Side-chain replacements in a minibinder against YjaB

The target is YjaB, a bacterial N-acetyltransferase. The site combines helices, strands and loops, with both nonpolar and charged side chains. The 94-residue binder meets it through helices 2 and 4 and a C-terminal loop. Nothing here is assayed: all structures and all effects on binding are model predictions.

Target sequence: MIQKVNKTEYPELISVWESSVKATHDFLKPEDFIFYKELIPNFFDNVSLYCIKNDQQQIIGFVGTHDESLEMLFVTADQIGKGIGKRLLLYAINELKISKVDVNKENQTATSFYKHFGFEVKSTSDLDGCGKPYPILHLELTKKPLN

Starting binder: SEFEELMRLLSDPEVRRLLRIFEEAFQEVKRRLRRRGRSPEEVRRMFEELLSEVARAVRSGSDAEDIRRIIASYFFYVKREYGMALIFFAASAR

The predicted pose of the binder on its target:
């Protein structure tokens, strides 16, 4: 069941982020990984946050949206490949009405995932949102998937 | 500078850190626009608006959470207007 994240659960989101990013972003310099780990909690109040929990009520994945944009989508490393990301993405598309997502150019697996669900590359940037040299693909939904 | 004056007024360490991060990102975006022959004036004006809004919030007694939300909203503005990812990444495997 996808459910809203409570403010008291924000520390758990940081743990999910850390697990996911370590497994999916080996191109990050260690200092930039630490920088982003410390930065992301500042945005939790500005996004609509939803999560999936396991049977032990632990968060195993979450999604964050702002307006039409998917800003956050992270799944714990041990749950990757089990359809958690698909469930969260479809919820964001169908219920939260997002149509845009940005992905690191070097994260090929994530790019293929979004393309599989109907997103296409519309433009690129040489910098990420903090001005660091991690190129970004800007994707937009062009073929809405059915539930 | 207006940035330095505002930093002296901010007491919450997380708000100060977040504003410093935005200022550094803003300077890097500005430098890259110039290297590509594009004017940084719109980004500069946006940064001035942020500083003005934060200064007004401080003077009106807004708490640290509200000031942090103002700053975070400008990260989303930069993404929308300049096509840059606001939060390092939004991605996952299936």
């Amino acid at each position: 069941m996808i459910q809203k994240v409570n403010k008291t659960e924000y520390p758990e989101l940081i743990s999910v982020w850390e697990s996911s990013v370590k497994a999916t972003h080996d191109f990050l310099k260690p200092e930039d990984f630490i920088f982003y780990k410390e930065l992301i909690p500042n945005f939790f109040d500005n996004v609509s946050l939803y999560c999936i929990k396991n049977d032990q009520q632990q968060i195993i994945g979450f999604v964050g949206t702002h307006d039409e944009s998917l800003e956050m989508l992270f799944v714990t490393a041990d749950q990757i490949g089990k359809g958690i990301g698909k469930r969260l993405l479809l919820y964001a598309i169908n219920e939260l009405k997002i149509s845009k997502v940005d992905v690191n150019k070097e994260n090929q697996t994530a790019t293929s995932f979004y393309k599989h669900f109907g997103f296409e590359v519309k433009s690129t940037s040489d910098l990420d949102g903090c001005g660091k040299p991690y190129p970004i693909l800007h994707l937009e939904l062009t073929k809405k998937p059915l539930n | 500078s207006e940035f330095e004056e505002l930093m002296r007024l901010l007491s919450d360490p997380e708000v100060r850190r977040l504003l410093r991060i935005f200022e550094e990102a803003f300077q890097e975006v500005k430098r890259r626009l110039r290297r590509r022959g594009r004017s940084p004036e719109e980004v500069r004006r946006m940064f001035e608006e942020l500083l003005s809004e934060v200064a007004r919030a401080v003077r009106s007694g807004s708490d640290a959470e509200d000031i942090r939300r103002i700053i975070a909203s400008y990260f989303f503005y930069v993404k929308r207007e300049y096509g840059m990812a606001l939060i390092f990444f939004a991605a996952s495997a299936r």

Each step is compared with the parent sequence, the best design up to that point. Every replacement is in the binder.

Step 1. S73T, in helix 4, is combined with A90V, in the terminal loop. Binding-wise, the variant is predicted to be impaired. T73 hydrogen-bonds to target N46, which serine only grazes, but binder R69 loses its backbone hydrogen bond to that residue. V90 leaves target E71 for T24 and makes a backbone hydrogen bond with target L73. The two effects cannot be separated, and both replacements are dropped.

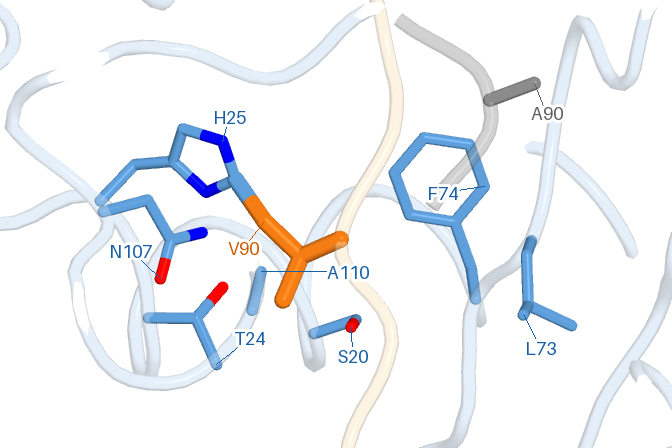
A90V near target T24, L73 and F74, with the old binder overlaid on the new pose (old side chain gray, new orange, target residues blue). Only one of the repeated predictions is pictured each time, with dashes for its possible hydrogen bonds; the text follows the consensus of the predictions, so the two can differ.

Step 2. K79H, in helix 4, is combined with F88T, in the loop. Under these replacements, predicted binding is worse. H79 hydrogen-bonds to target E71 but lacks the lysine's salt bridges to E71 and D102. The small threonine gives up the phenylalanine's packing against target H25, L28 and Y36. Either loss could be responsible, and neither replacement is kept.

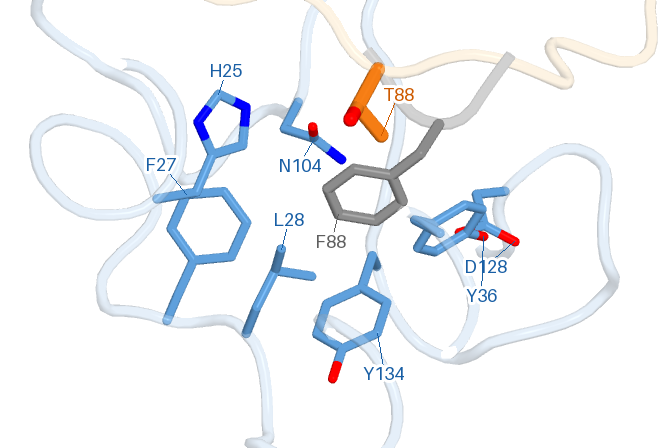
F88T beside target H25, L28 and Y36.

Step 3. S92E lies in the loop. As a result of it, modelled affinity is neither gained nor lost. The serine's faint contacts give way to packing on target G81, while the pose shifts and binder G83 loses backbone hydrogen bonds to target S125 and H138. The changes may offset each other. The parent sequence stands.

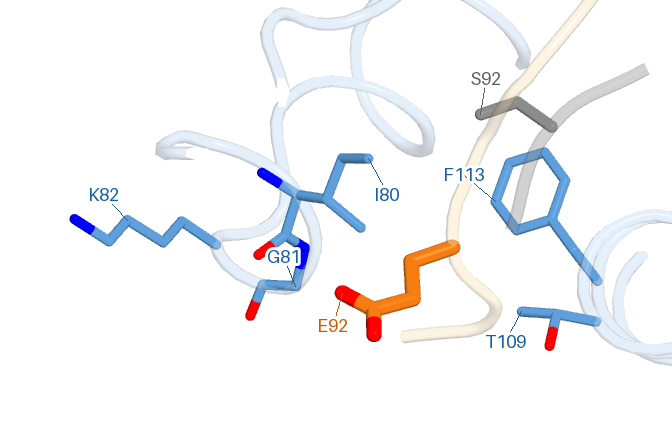
S92E near target I80, G81 and K82, with the old binder overlaid on the new pose.

Step 4. A90K puts a positive charge in the loop. Put simply, the binder is expected to stick about as tightly as before. The alanine's packing on target E71 disappears, and the lysine only brushes its surroundings, forming no salt bridge even with nearby target D102. It is not retained.

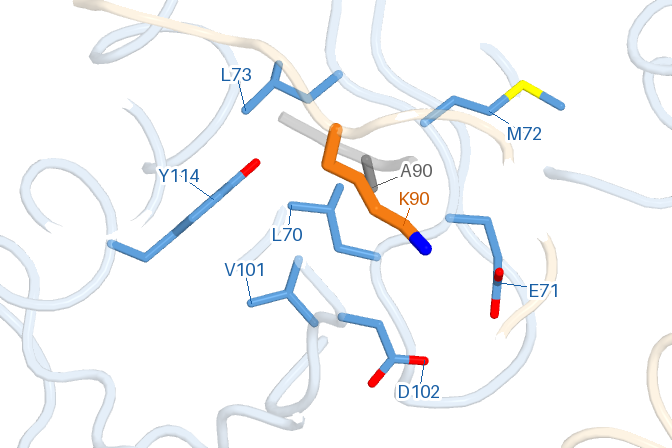
A90K among target E71, L73, D102 and Y114.

Step 5. A90E puts the opposite charge at the same position. The model says this leaves the interface about as strong. The glutamate packs on target V103 in place of E71 and finds no charged partner. Charge alone thus seems to offer little here, and A90 stays.

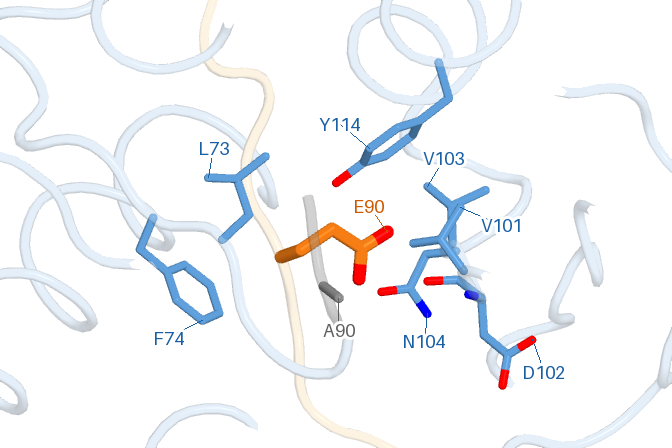
A90E among target D102, V103 and N104.

Step 6. R80I lies in helix 4. The interface after it is predicted to be less stable. The arginine has no steady target contact, whereas isoleucine packs on target H66, so the local contacts do not explain the result. Farther away, binder A25 loses its packing on target C130, and binder R36 its salt bridge to target D126, but both losses also occur harmlessly in step 5. R80 is retained.

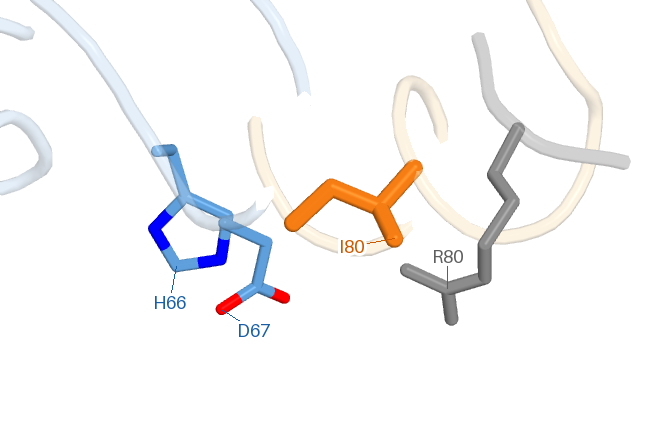
R80I beside target H66 and D67.

Step 7. S73L, in helix 4, is combined with F89H, in the loop. Binding-wise, the modelled variant is impaired. L73 only skims target N46 and H66, and cannot hydrogen-bond through its side chain. The more polar H89 loses the phenylalanine's packing on target V21, H25 and F74. That loss is a plausible cause, although it is not isolated. Both replacements are discarded.

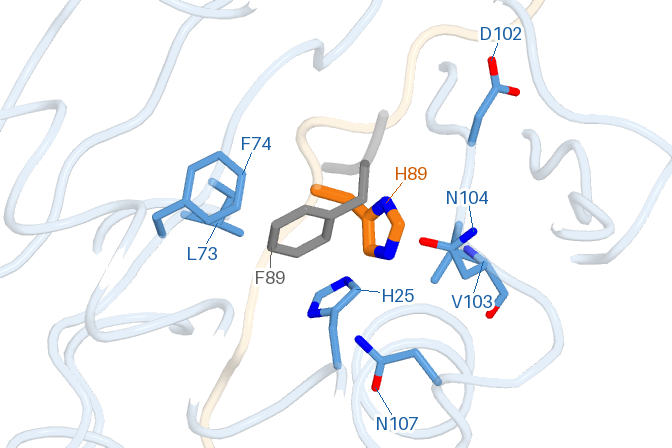
F89H near target H25, F74 and N104.

Step 8. R32V lies in helix 2. Under R32V, predicted binding is essentially unaffected. The arginine packs on target L127, while the shorter valine makes no lasting contact, suggesting that this packing contributes little. The parent sequence is unchanged.

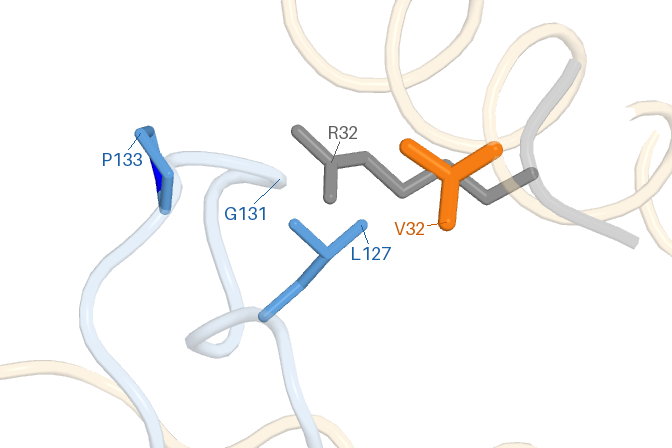
R32V near target L127, G131 and P133.

Step 9. A90N and R94S both lie in the loop. As a result of the pair, predicted affinity is gained. N90 trades packing on target E71 for V101 and hydrogen-bonds to target Y114, an interaction suited to its neutral amide. S94 forms a backbone hydrogen bond with target G81, where arginine makes only glancing contact. Some contacts lapse elsewhere, including binder A25 against target C130. Neither replacement can be credited alone, and both enter the parent sequence.

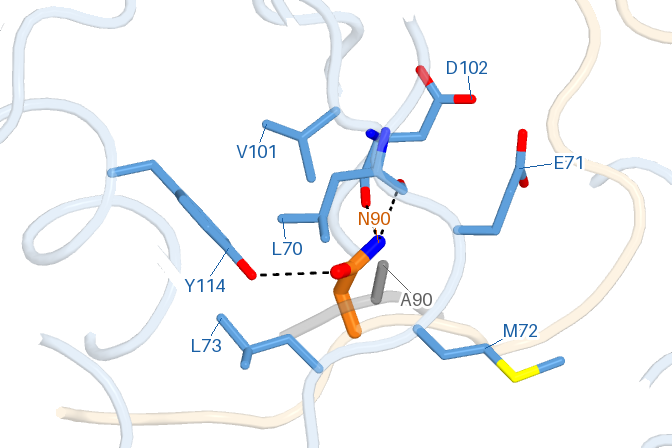
A90N among target V101, D102 and Y114.

Step 10. K79Y lies in helix 4. Put simply, it is expected to make the binder stick far less tightly. The lysine hydrogen-bonds to target S69 and forms salt bridges with E71 and D102, whereas tyrosine merely packs on target G129. Binder R80 picks up a salt bridge to E71, apparently without compensating. Together with step 2, this suggests that the acidic patch needs a positive charge from position 79. K79 stays.

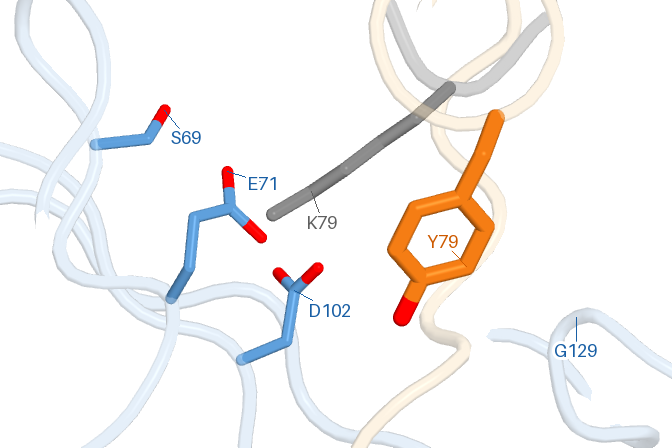
K79Y among target S69, E71, D102 and G129.

Step 11. S73E lies in helix 4. The model says it strengthens the interface. Where serine scarcely reaches target N46, glutamate hydrogen-bonds to N46 and H66 and packs on the histidine. Binder R80 also gains a salt bridge to target D67. Length combined with hydrogen-bond acceptors probably matters, since neither threonine nor leucine engages H66 firmly. E73 joins the parent sequence.

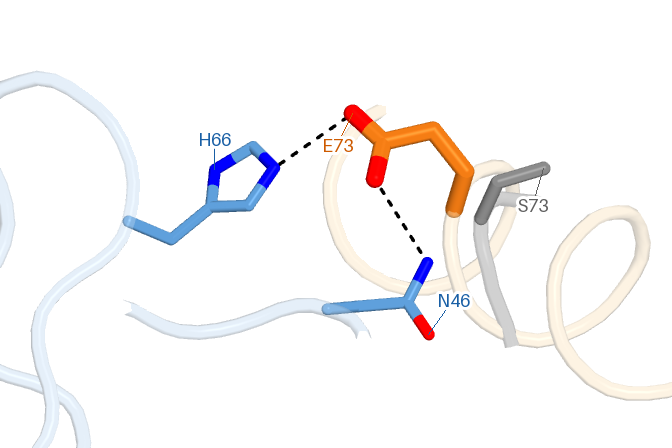
S73E beside target N46 and H66.

Step 12. A93G lies near the end of the loop. The interface after it is modelled as about as stable as before. Both residues touch target V75 and G85 only lightly, so the methyl group appears dispensable. With no gain, A93 remains.

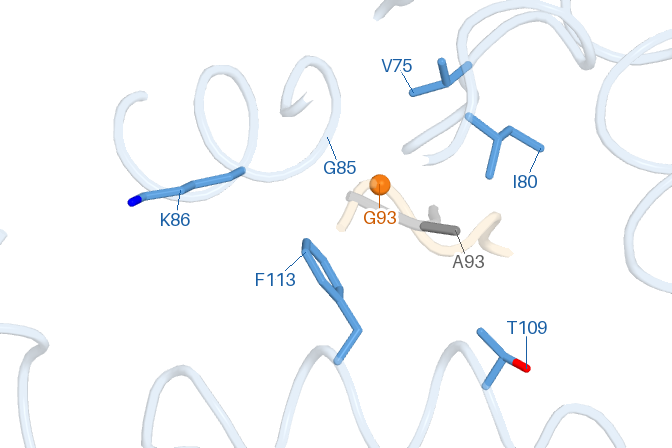
A93G near target V75, G85 and F113.

Step 13. A25V lies in helix 2. Binding-wise, the variant is predicted to be improved. In this parent sequence alanine only grazes target G129, while the larger valine packs on C130. Binder E28 also packs on target G131, and binder R32 hydrogen-bonds to the backbone of target L127 and D128. The added nonpolar bulk may seat the helix better against this target loop. V25 is carried forward.

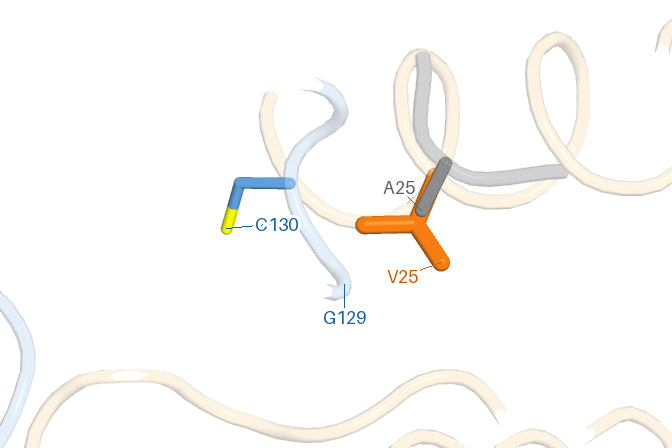
A25V beside target G129 and C130.

Step 14. F88I lies in the loop. Under F88I, computed binding is about the same. By now F88 has different neighbors from those at the start: it packs on target L39, I40, F43 and M72, with a backbone hydrogen bond to W17. Isoleucine keeps L39, I40 and F43 and adds Y36, but loses the M72 and W17 contacts. An aromatic ring seems unnecessary, though F88 is kept.

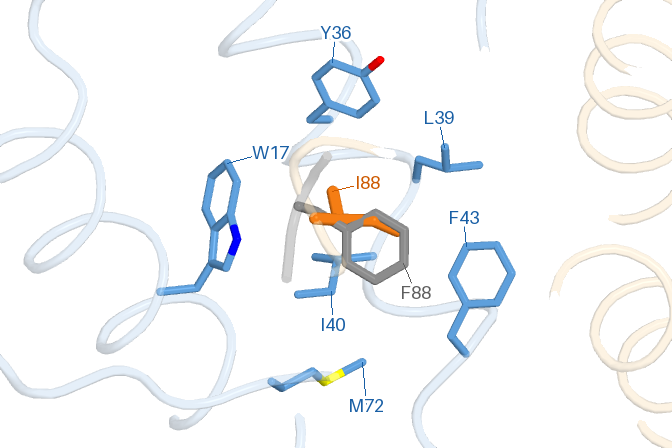
F88I among target Y36, L39, I40 and F43.

Step 15. F88Y adds a hydroxyl to the same ring. As a result, predicted affinity is neither gained nor lost. Tyrosine packs on target W17 and Y36 in place of the phenylalanine's partners, and binder N90 loses its packing on target Y114. This nonpolar region appears to accept several bulky side chains. F88 again remains.

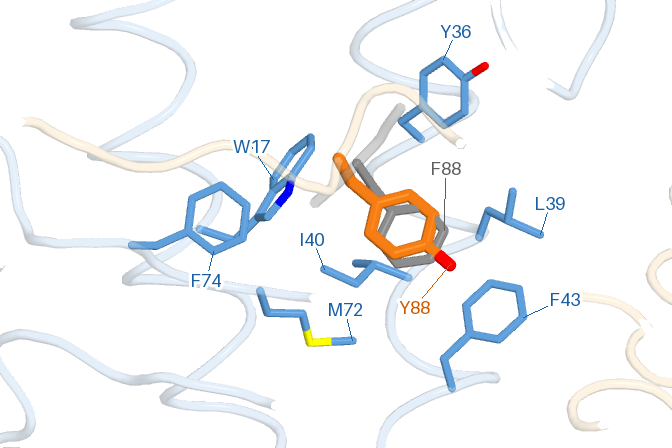
F88Y among target W17, Y36 and F43.

The best design is that of step 13, carrying A25V, S73E, A90N and R94S. Its predicted binding is far better than that of the starting binder, and its interface is modelled with confidence.

Final binder: SEFEELMRLLSDPEVRRLLRIFEEVFQEVKRRLRRRGRSPEEVRRMFEELLSEVARAVRSGSDAEDIRRIIAEYFFYVKREYGMALIFFNASAS

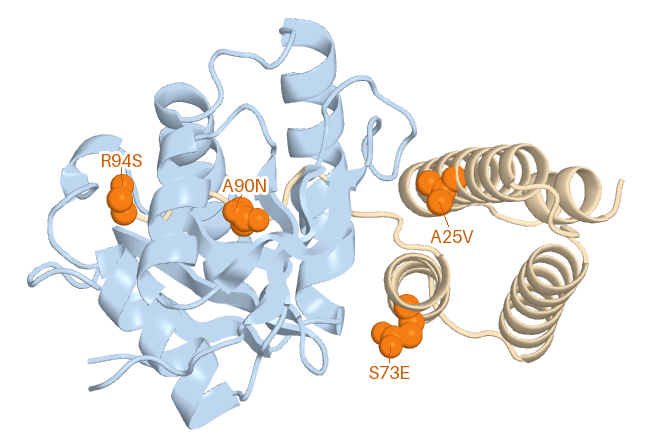
The final complex, with the target pale blue, the binder pale orange and side chains that differ from the start as orange spheres.

For this target, the predictions favor a lysine at binder position 79 against target E71 and D102, a glutamate at 73 reaching target N46 and H66, and a valine at 25 against target C130. In the loop they favor N90 and S94 as a pair, and accept phenylalanine, isoleucine or tyrosine at 88. Nonpolar packing also comes from binder I21 on target F35 and L39, and from binder A72, F75 and F76 around target F43, although these positions are not varied.

The predictions argue most strongly against tyrosine at 79, and also against isoleucine at 80. Threonine at 88 and histidine at 89 warrant caution, though each appears only alongside another replacement. Charges at 90 or 92 bring no predicted benefit.